Engineer: The target is a SiaC family regulatory phosphoprotein domain-containing protein from Cytophagales: MISAINYKLNPAIYSIVAEDIIEPTSTTPFVKYDKRANCLTIKGTSTRKNMSLFYSQVLGDFKYGLRIKGSGELNLQLSKFGTSTLKVLFDLFRFIGKEQELGTQVRINWNVLGAEPEMIETVRDFAELFNLKLKIR

The starting design is a 91-residue minibinder: NSGVPKEDLEKLRDEVRGFIDLVDKDEFSLDDLRKFAERVERAFSHARLLFHAVSVEAVVEDDVSHKQRRANAKFVFDSFLKRVKQLLAEA

Structure prediction before any mutation:
Amino acid sequence: MISAINYKLNPAIYSIVAEDIIEPTSTTPFVKYDKRANCLTIKGTSTRKNMSLFYSQVLGDFKYGLRIKGSGELNLQLSKFGTSTLKVLFDLFRFIGKEQELGTQVRINWNVLGAEPEMIETVRDFAELFNLKLKIR
Amino acid sequence: NSGVPKEDLEKLRDEVRGFIDLVDKDEFSLDDLRKFAERVERAFSHARLLFHAVSVEAVVEDDVSHKQRRANAKFVFDSFLKRVKQLLAEA
């Protein structure tokens, strides 16, 4: 529950480190996190096993940003993802669903370009399960 | 999905109902939940049933209080039951 990184103790450092970028591979996506805007972008393929480690810091930072800014944006364009990424997304969207219910302004844009039909249906399952406010493009 | 026999969906529905009862009684076992999720993952190739199996695994693996885990389990299994019933209605 608690993020591994607690930026409350050092807000000036949080502001200085404004952006993280992870370049894609054949099995891992492009990730861009803009700390100042609390805007997380994930694009591509997320099929490697044990993706929880891959996402742990950037998702921790995003969740922390929701708490300190009261808002955030999540932009997803995943063409494929495997079981470990499903687990990561489950935890993330359960958290976001609770935040939206409490009034936190979390914008979710899920671009389904290039996604297989079954993944599109899985996006709808996420929205239904967690009563998410999201845009499917 | 047309790839899942009706009899298998009925068994799954009954199993999910059983887990809901155990959660309501606060008698559920994490090992049993893990084993159940693994069985679903092995027995079915239907992506949306796999989504719910992964959701059960997440309940087991979450580092949360028992009270929160029980609430998460109830939420996940209620959703799982709803999906199995929808699939049965389509069969």
């Amino acid at each position: 529950m608690i993020s591994a990184i607690n930026y409350k103790l050092n807000p000036a450092i949080y502001s200085i480190v404004a952006e993280d970028i992870i370049e894609p591979t054949s099995t891992t996506p492009f990730v861009k996190y803009d700390k100042r805007a609390n805007c997380l972008t994930i694009k591509g393929t997320s099929t490697r096993k044990n993706m929880s480690l891959f996402y742990s810091q950037v998702l921790g930072d995003f969740k922390y940003g929701l708490r300190i800014k009261g808002s955030g944006e999540l932009n997803l364009q995943l063409s494929k993802f495997g079981t470990s990424t499903l687990k990561v997304l489950f935890d993330l969207f359960r958290f976001i669903g609770k935040e939206q219910e409490l009034g936190t302004q979390v914008r979710i844009n899920w671009n389904v370009l290039g996604a297989e039909p079954e993944m599109i249906e899985t996006v709808r399952d996420f929205a239904e399960l967690f009563n998410l406010k999201l845009k499917i493009r | 999905n047309s790839g899942v026999p009706k009899e298998d969906l009925e068994k799954l529905r009954d199993e999910v109902r059983g887990f809901i009862d155990l959660v309501d009684k606060d008698e559920f076992s994490l090992d049993d939940l893990r084993k159940f999720a693994e069985r679903v993952e092995r027995a079915f190739s239907h992506a949306r049933l796999l989504f719910h199996a992964v959701s059960v695994e997440a309940v087991v693996e979450d580092d949360v209080s028992h009270k929160q885990r029980r609430a998460n389990a109830k939420f996940v299994f209620d959703s799982f039951l709803k999906r199995v019933k929808q699939l049965l209605a389509e069969a």

How does it sit on the target?

Analyst: It has no reliably predicted placement. All structures and binding effects here are computed predictions, not laboratory measurements.

Engineer: Each candidate is made from the best design so far and compared with it. What does changing the binder's Phe51 to Trp do?

Analyst: It is inferior by the score. This enlarges an aromatic side chain in helix 3, but neither version docks convincingly, so contacts cannot explain the result.

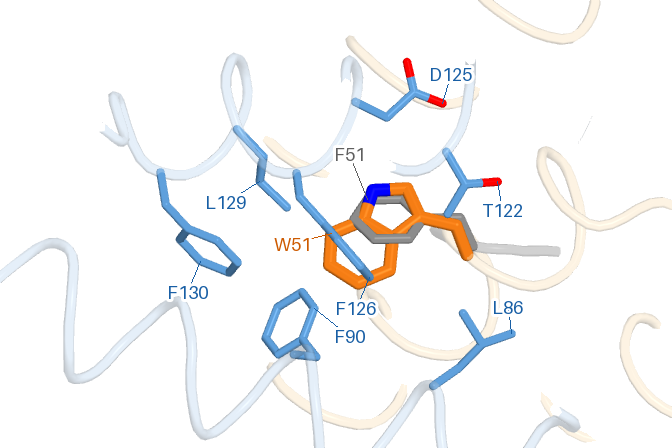
Phe51 to Trp, with the old side chain gray, the new one orange, and target residues including Phe90 and Phe126 blue. Here and below, any dashes link polar atoms that lie close in one sampled model; the description keeps to bonds found in a majority of the models.

Engineer: And Phe51 to Asn?

Analyst: That is predicted to destabilize the complex. A small polar amide replaces the ring, and the placement stays uncertain.

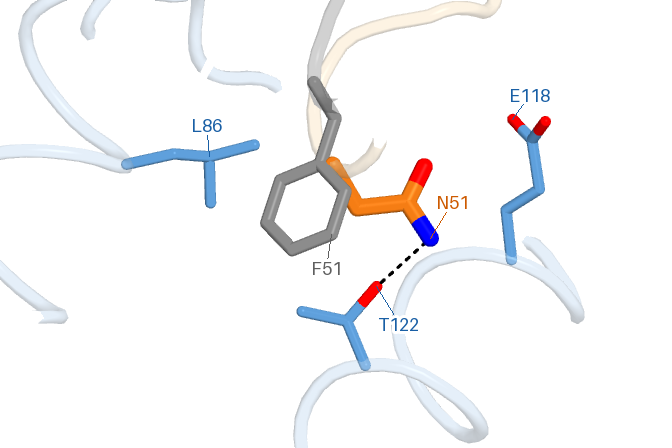
Phe51 to Asn, with target Leu86, Glu118 and Thr122.

Engineer: What about Phe51 to Tyr?

Analyst: Also inferior by the score. Adding a hydroxyl to the ring still leaves no dependable interface to interpret.

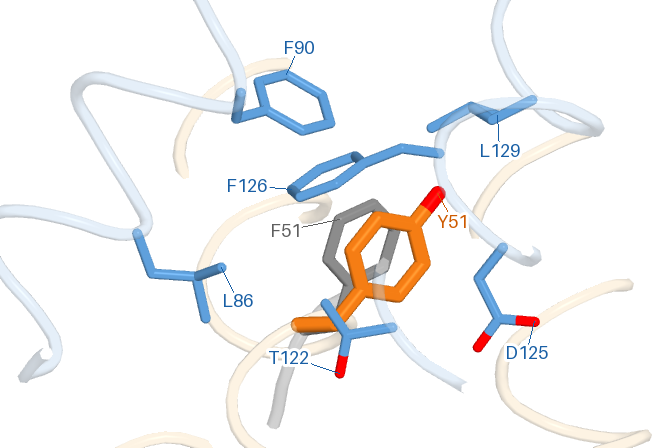
Phe51 to Tyr, with target Phe90, Asp125, Phe126 and Leu129.

Engineer: How does Ala58 to Glu fare?

Analyst: It is expected to destabilize the complex. It adds a negative charge further along helix 3, but with the docking unresolved, the cause is unclear.

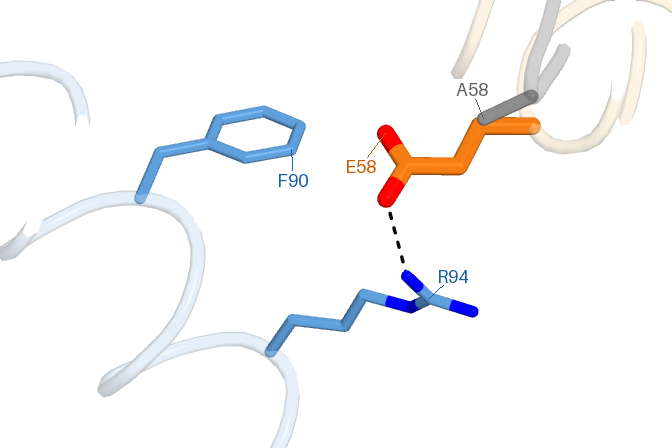
Ala58 to Glu, with target Phe90 and Arg94.

Engineer: And Val54 to Phe?

Analyst: This candidate is far superior by the score. The binder now takes a definite position, with Phe54 in helix 3 resting against the target's Leu86, Lys87 and Phe90. The ring probably covers nonpolar surface, including the lysine's hydrocarbon stem, that valine is too short to reach. This becomes the best design so far.

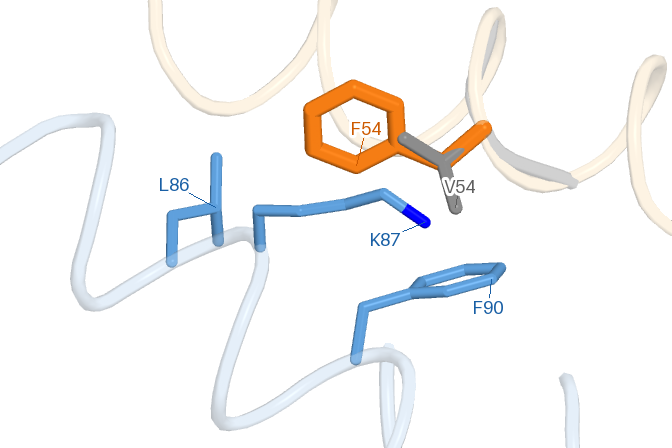
Val54 to Phe, with target Leu86, Lys87 and Phe90.

Engineer: With Phe54 in place, what does Ala47 to Met do?

Analyst: It is predicted to destabilize the complex severely. Ala47, in helix 3, just grazes the target's Leu86 and Thr122, and with methionine the binder loses its defined placement. There may be no room for a long side chain.

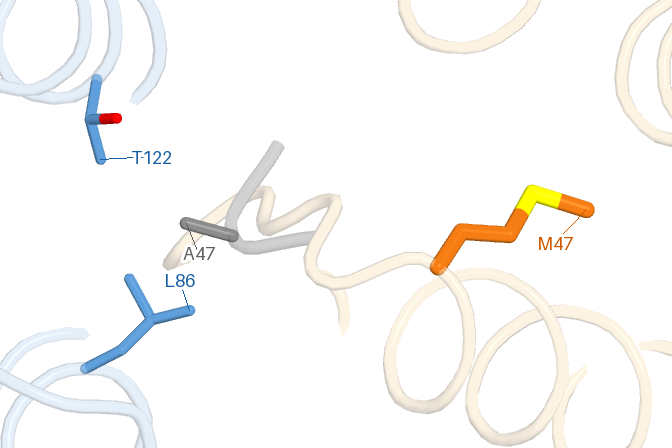
Ala47 to Met, with target Leu86 and Thr122.

Engineer: What about Asp62 to Gln?

Analyst: By the score, it is inferior. Asp62, in a binder loop, forms salt bridges with the target's Arg94 and Lys98, whereas glutamine makes no lasting contact. Losing the negative charge is the likely cost.

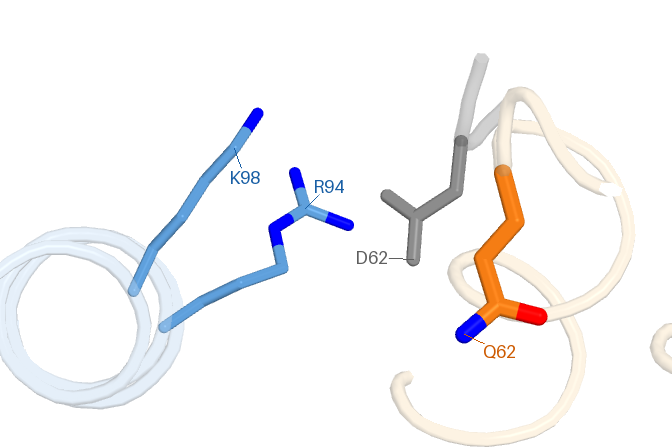
Asp62 to Gln, with target Arg94 and Lys98.

Engineer: And next door, Glu61 to Leu?

Analyst: The score is essentially unchanged. Glu61, at the end of helix 3, only brushes the target's Arg94, and leucine has no consistent partner. This charge seems to contribute little, and the substitution is not carried forward.

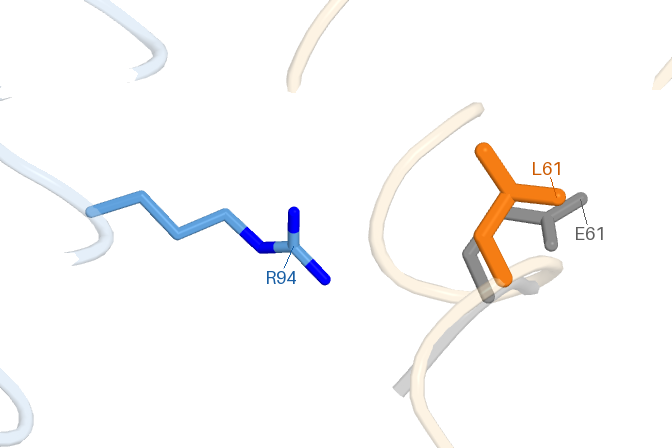
Glu61 to Leu, with target Arg94.

Engineer: How does Arg83 to His compare?

Analyst: It is about level by the score. Arg83, in helix 4, forms a salt bridge with the target's Asp125, which the shorter histidine scarcely reaches. That bridge appears dispensable in this design, though arginine stays.

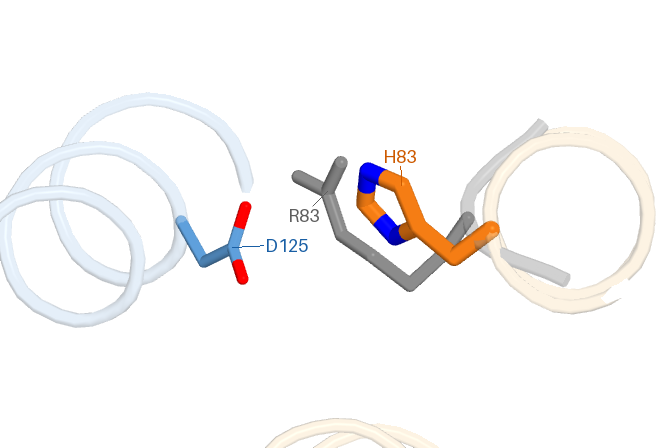
Arg83 to His, with target Asp125.

Engineer: What does His46 to Asn do?

Analyst: Predicted stability hardly moves. Both polar side chains make only glancing contact with the target's Glu118 from this loop position, so His46 remains.

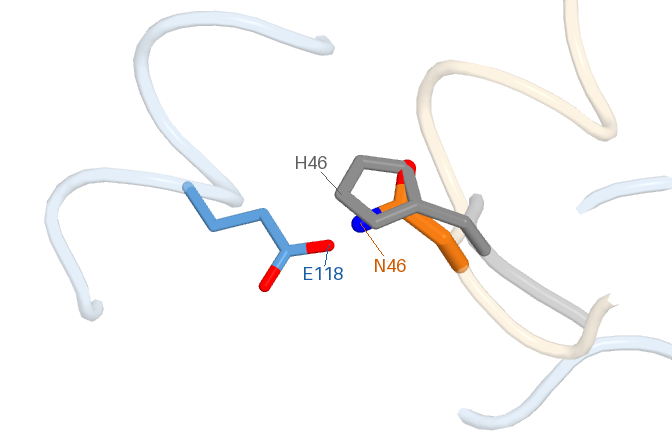
His46 to Asn, with target Glu118.

Engineer: And Asp62 to Ala?

Analyst: That is predicted to destabilize the complex. The salt bridges to the target's Arg94 and Lys98 disappear, and alanine puts nothing in their place. Two neutral replacements of different sizes both fall short, which points to charge as the useful feature.

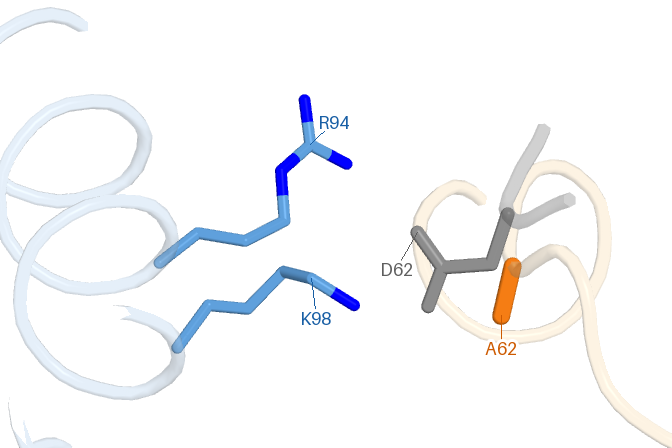
Asp62 to Ala, with target Arg94 and Lys98.

Engineer: What happens with Phe54 to Asp?

Analyst: The candidate is far inferior by the score. The ring's packing against the target's Leu86, Lys87 and Phe90 gives way to an uncertain placement. A short, charged side chain presumably suits this largely greasy patch poorly, despite the nearby lysine.

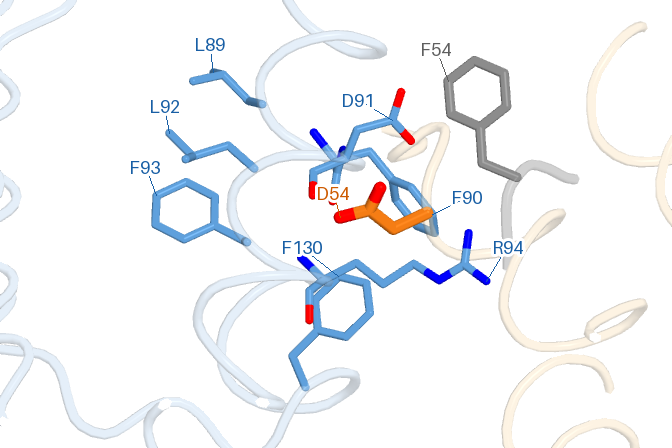
Phe54 to Asp, with target Phe90, Asp91 and Arg94.

Engineer: And Phe54 to Ile?

Analyst: It is inferior by the score. Isoleucine meets the same target residues, and salt bridges appear elsewhere, from binder Glu41 to target Lys87 and from binder Arg83 to target Glu128. The contacts alone therefore do not explain the decline. Perhaps a side chain that branches next to the backbone, as valine also does, fits less snugly.

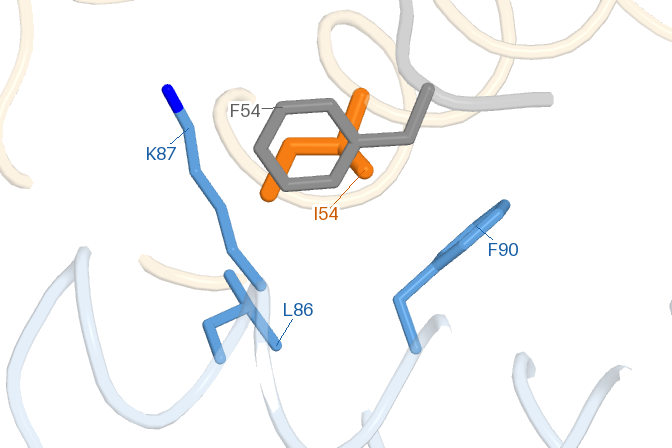
Phe54 to Ile, with target Leu86, Lys87 and Phe90.

Engineer: How about Phe54 to Ala?

Analyst: A large destabilization is predicted. The binder no longer docks reliably, probably because a methyl group cannot cover the surface that the ring does.

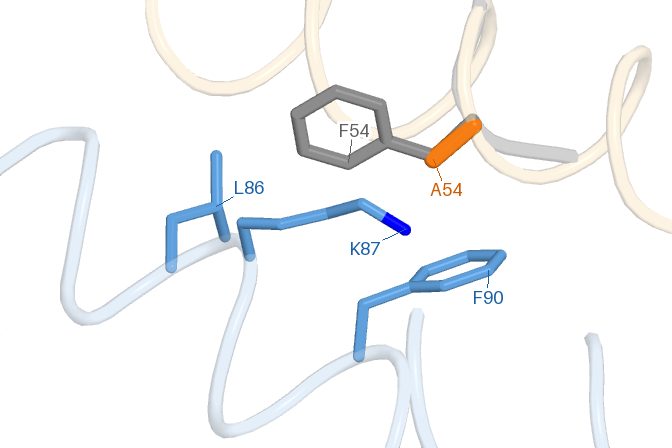
Phe54 to Ala, with target Leu86, Lys87 and Phe90.

Engineer: What does Phe51 to His do?

Analyst: By the score, it is far inferior. In the best design so far, Phe51 nestles among the target's Phe90, Asp125, Phe126 and Leu129, but with histidine no clear binding arrangement emerges. Its polar ring is probably a poor match for these mostly hydrophobic neighbours.

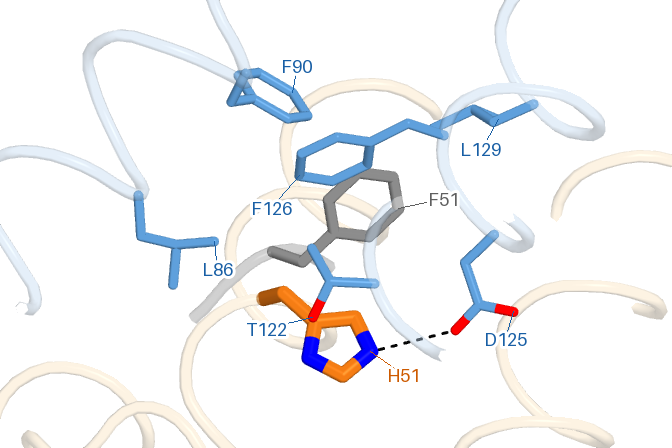
Phe51 to His, with target Phe90, Asp125, Phe126 and Leu129.

Engineer: And Phe51 to Tyr, now that Phe54 is present?

Analyst: It is again predicted to destabilize the complex. Tyrosine keeps the phenylalanine's contacts and adds a hydrogen bond to the backbone of target Asp125. That bond may not repay the cost of fitting a hydroxyl here and stripping away its water.

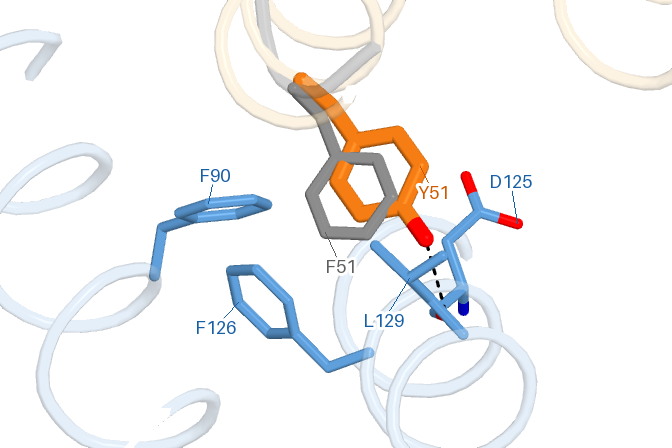
Phe51 to Tyr, with target Phe90, Asp125, Phe126 and Leu129.

Engineer: What about Phe51 to Leu?

Analyst: That is predicted to stabilize the complex greatly. Leucine lies against the same target residues as phenylalanine, while the binder's Arg48 and Arg83 gain packing against target Asp125, and its His52 against target Leu129. A smaller side chain that is still nonpolar plausibly lets the surrounding surfaces settle together. Leu51 joins Phe54 in the best design so far.

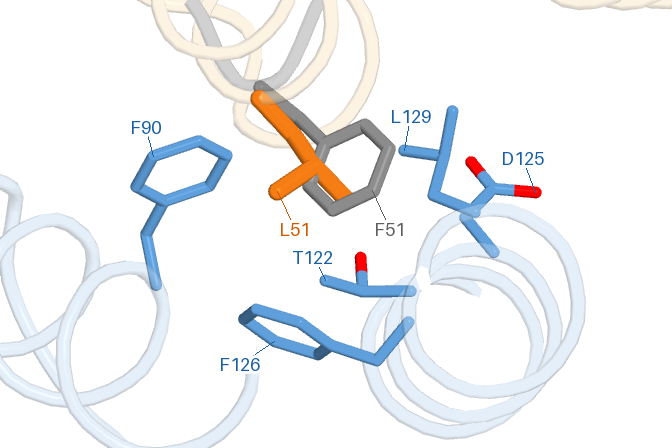
Phe51 to Leu, with target Phe90, Thr122, Asp125, Phe126 and Leu129.

Engineer: On that background, how does Phe54 to Leu fare?

Analyst: It is roughly equal by the score. Leucine keeps the packing against the target's Lys87 and Phe90, though not Leu86, which suggests that an aromatic ring is not essential. Phe54 is retained.

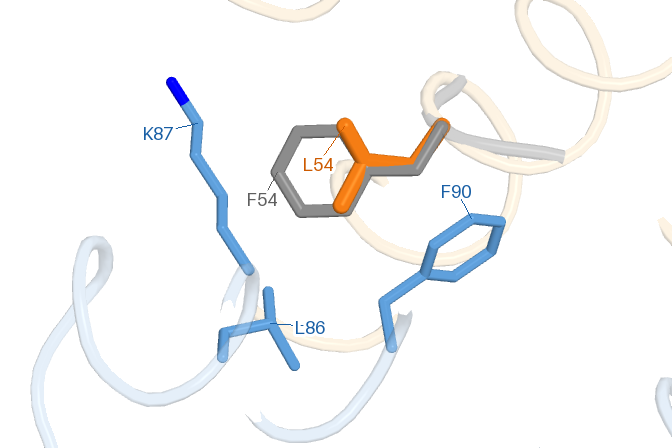
Phe54 to Leu, with target Leu86, Lys87 and Phe90.

Engineer: Which design is best overall?

Analyst: The one combining Val54 to Phe with Phe51 to Leu. It is far superior to the start by the score and has a confidently predicted interface.

Its sequence is: NSGVPKEDLEKLRDEVRGFIDLVDKDEFSLDDLRKFAERVERAFSHARLLLHAFSVEAVVEDDVSHKQRRANAKFVFDSFLKRVKQLLAEA

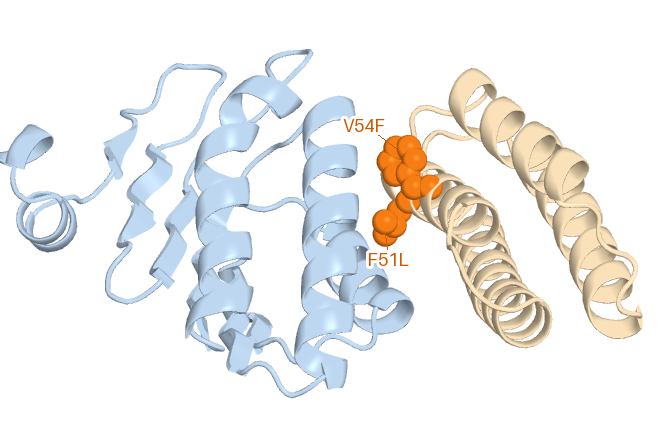
The whole final complex, with the target pale blue, the binder pale orange, and binder Leu51 and Phe54 as orange spheres.

Engineer: So what does this target want from a binder?

Analyst: The predictions favor a hydrophobic centre laid against the target's helices, around its Leu86, Phe90, Phe126 and Leu129. Binder position 51 does best with leucine, compact and nonpolar. Position 54 needs a sizeable hydrophobic side chain, with phenylalanine and leucine about equal. At the edge, they favor a negative charge at binder position 62, which pairs with target Arg94 in the final design.

The binder's Arg48, Lys82 and Arg83 also form salt bridges with the acidic patch at target Asp125 and Glu128, although no candidate shows these to be necessary.

The predictions argue against aromatic or polar side chains at binder position 51, and against small, acidic or beta-branched ones at 54. They also disfavor lengthening the binder's Ala47 to Met or neutralizing its Asp62. An extra hydrogen bond or salt bridge does not appear to make up for a poorer fit in the hydrophobic centre.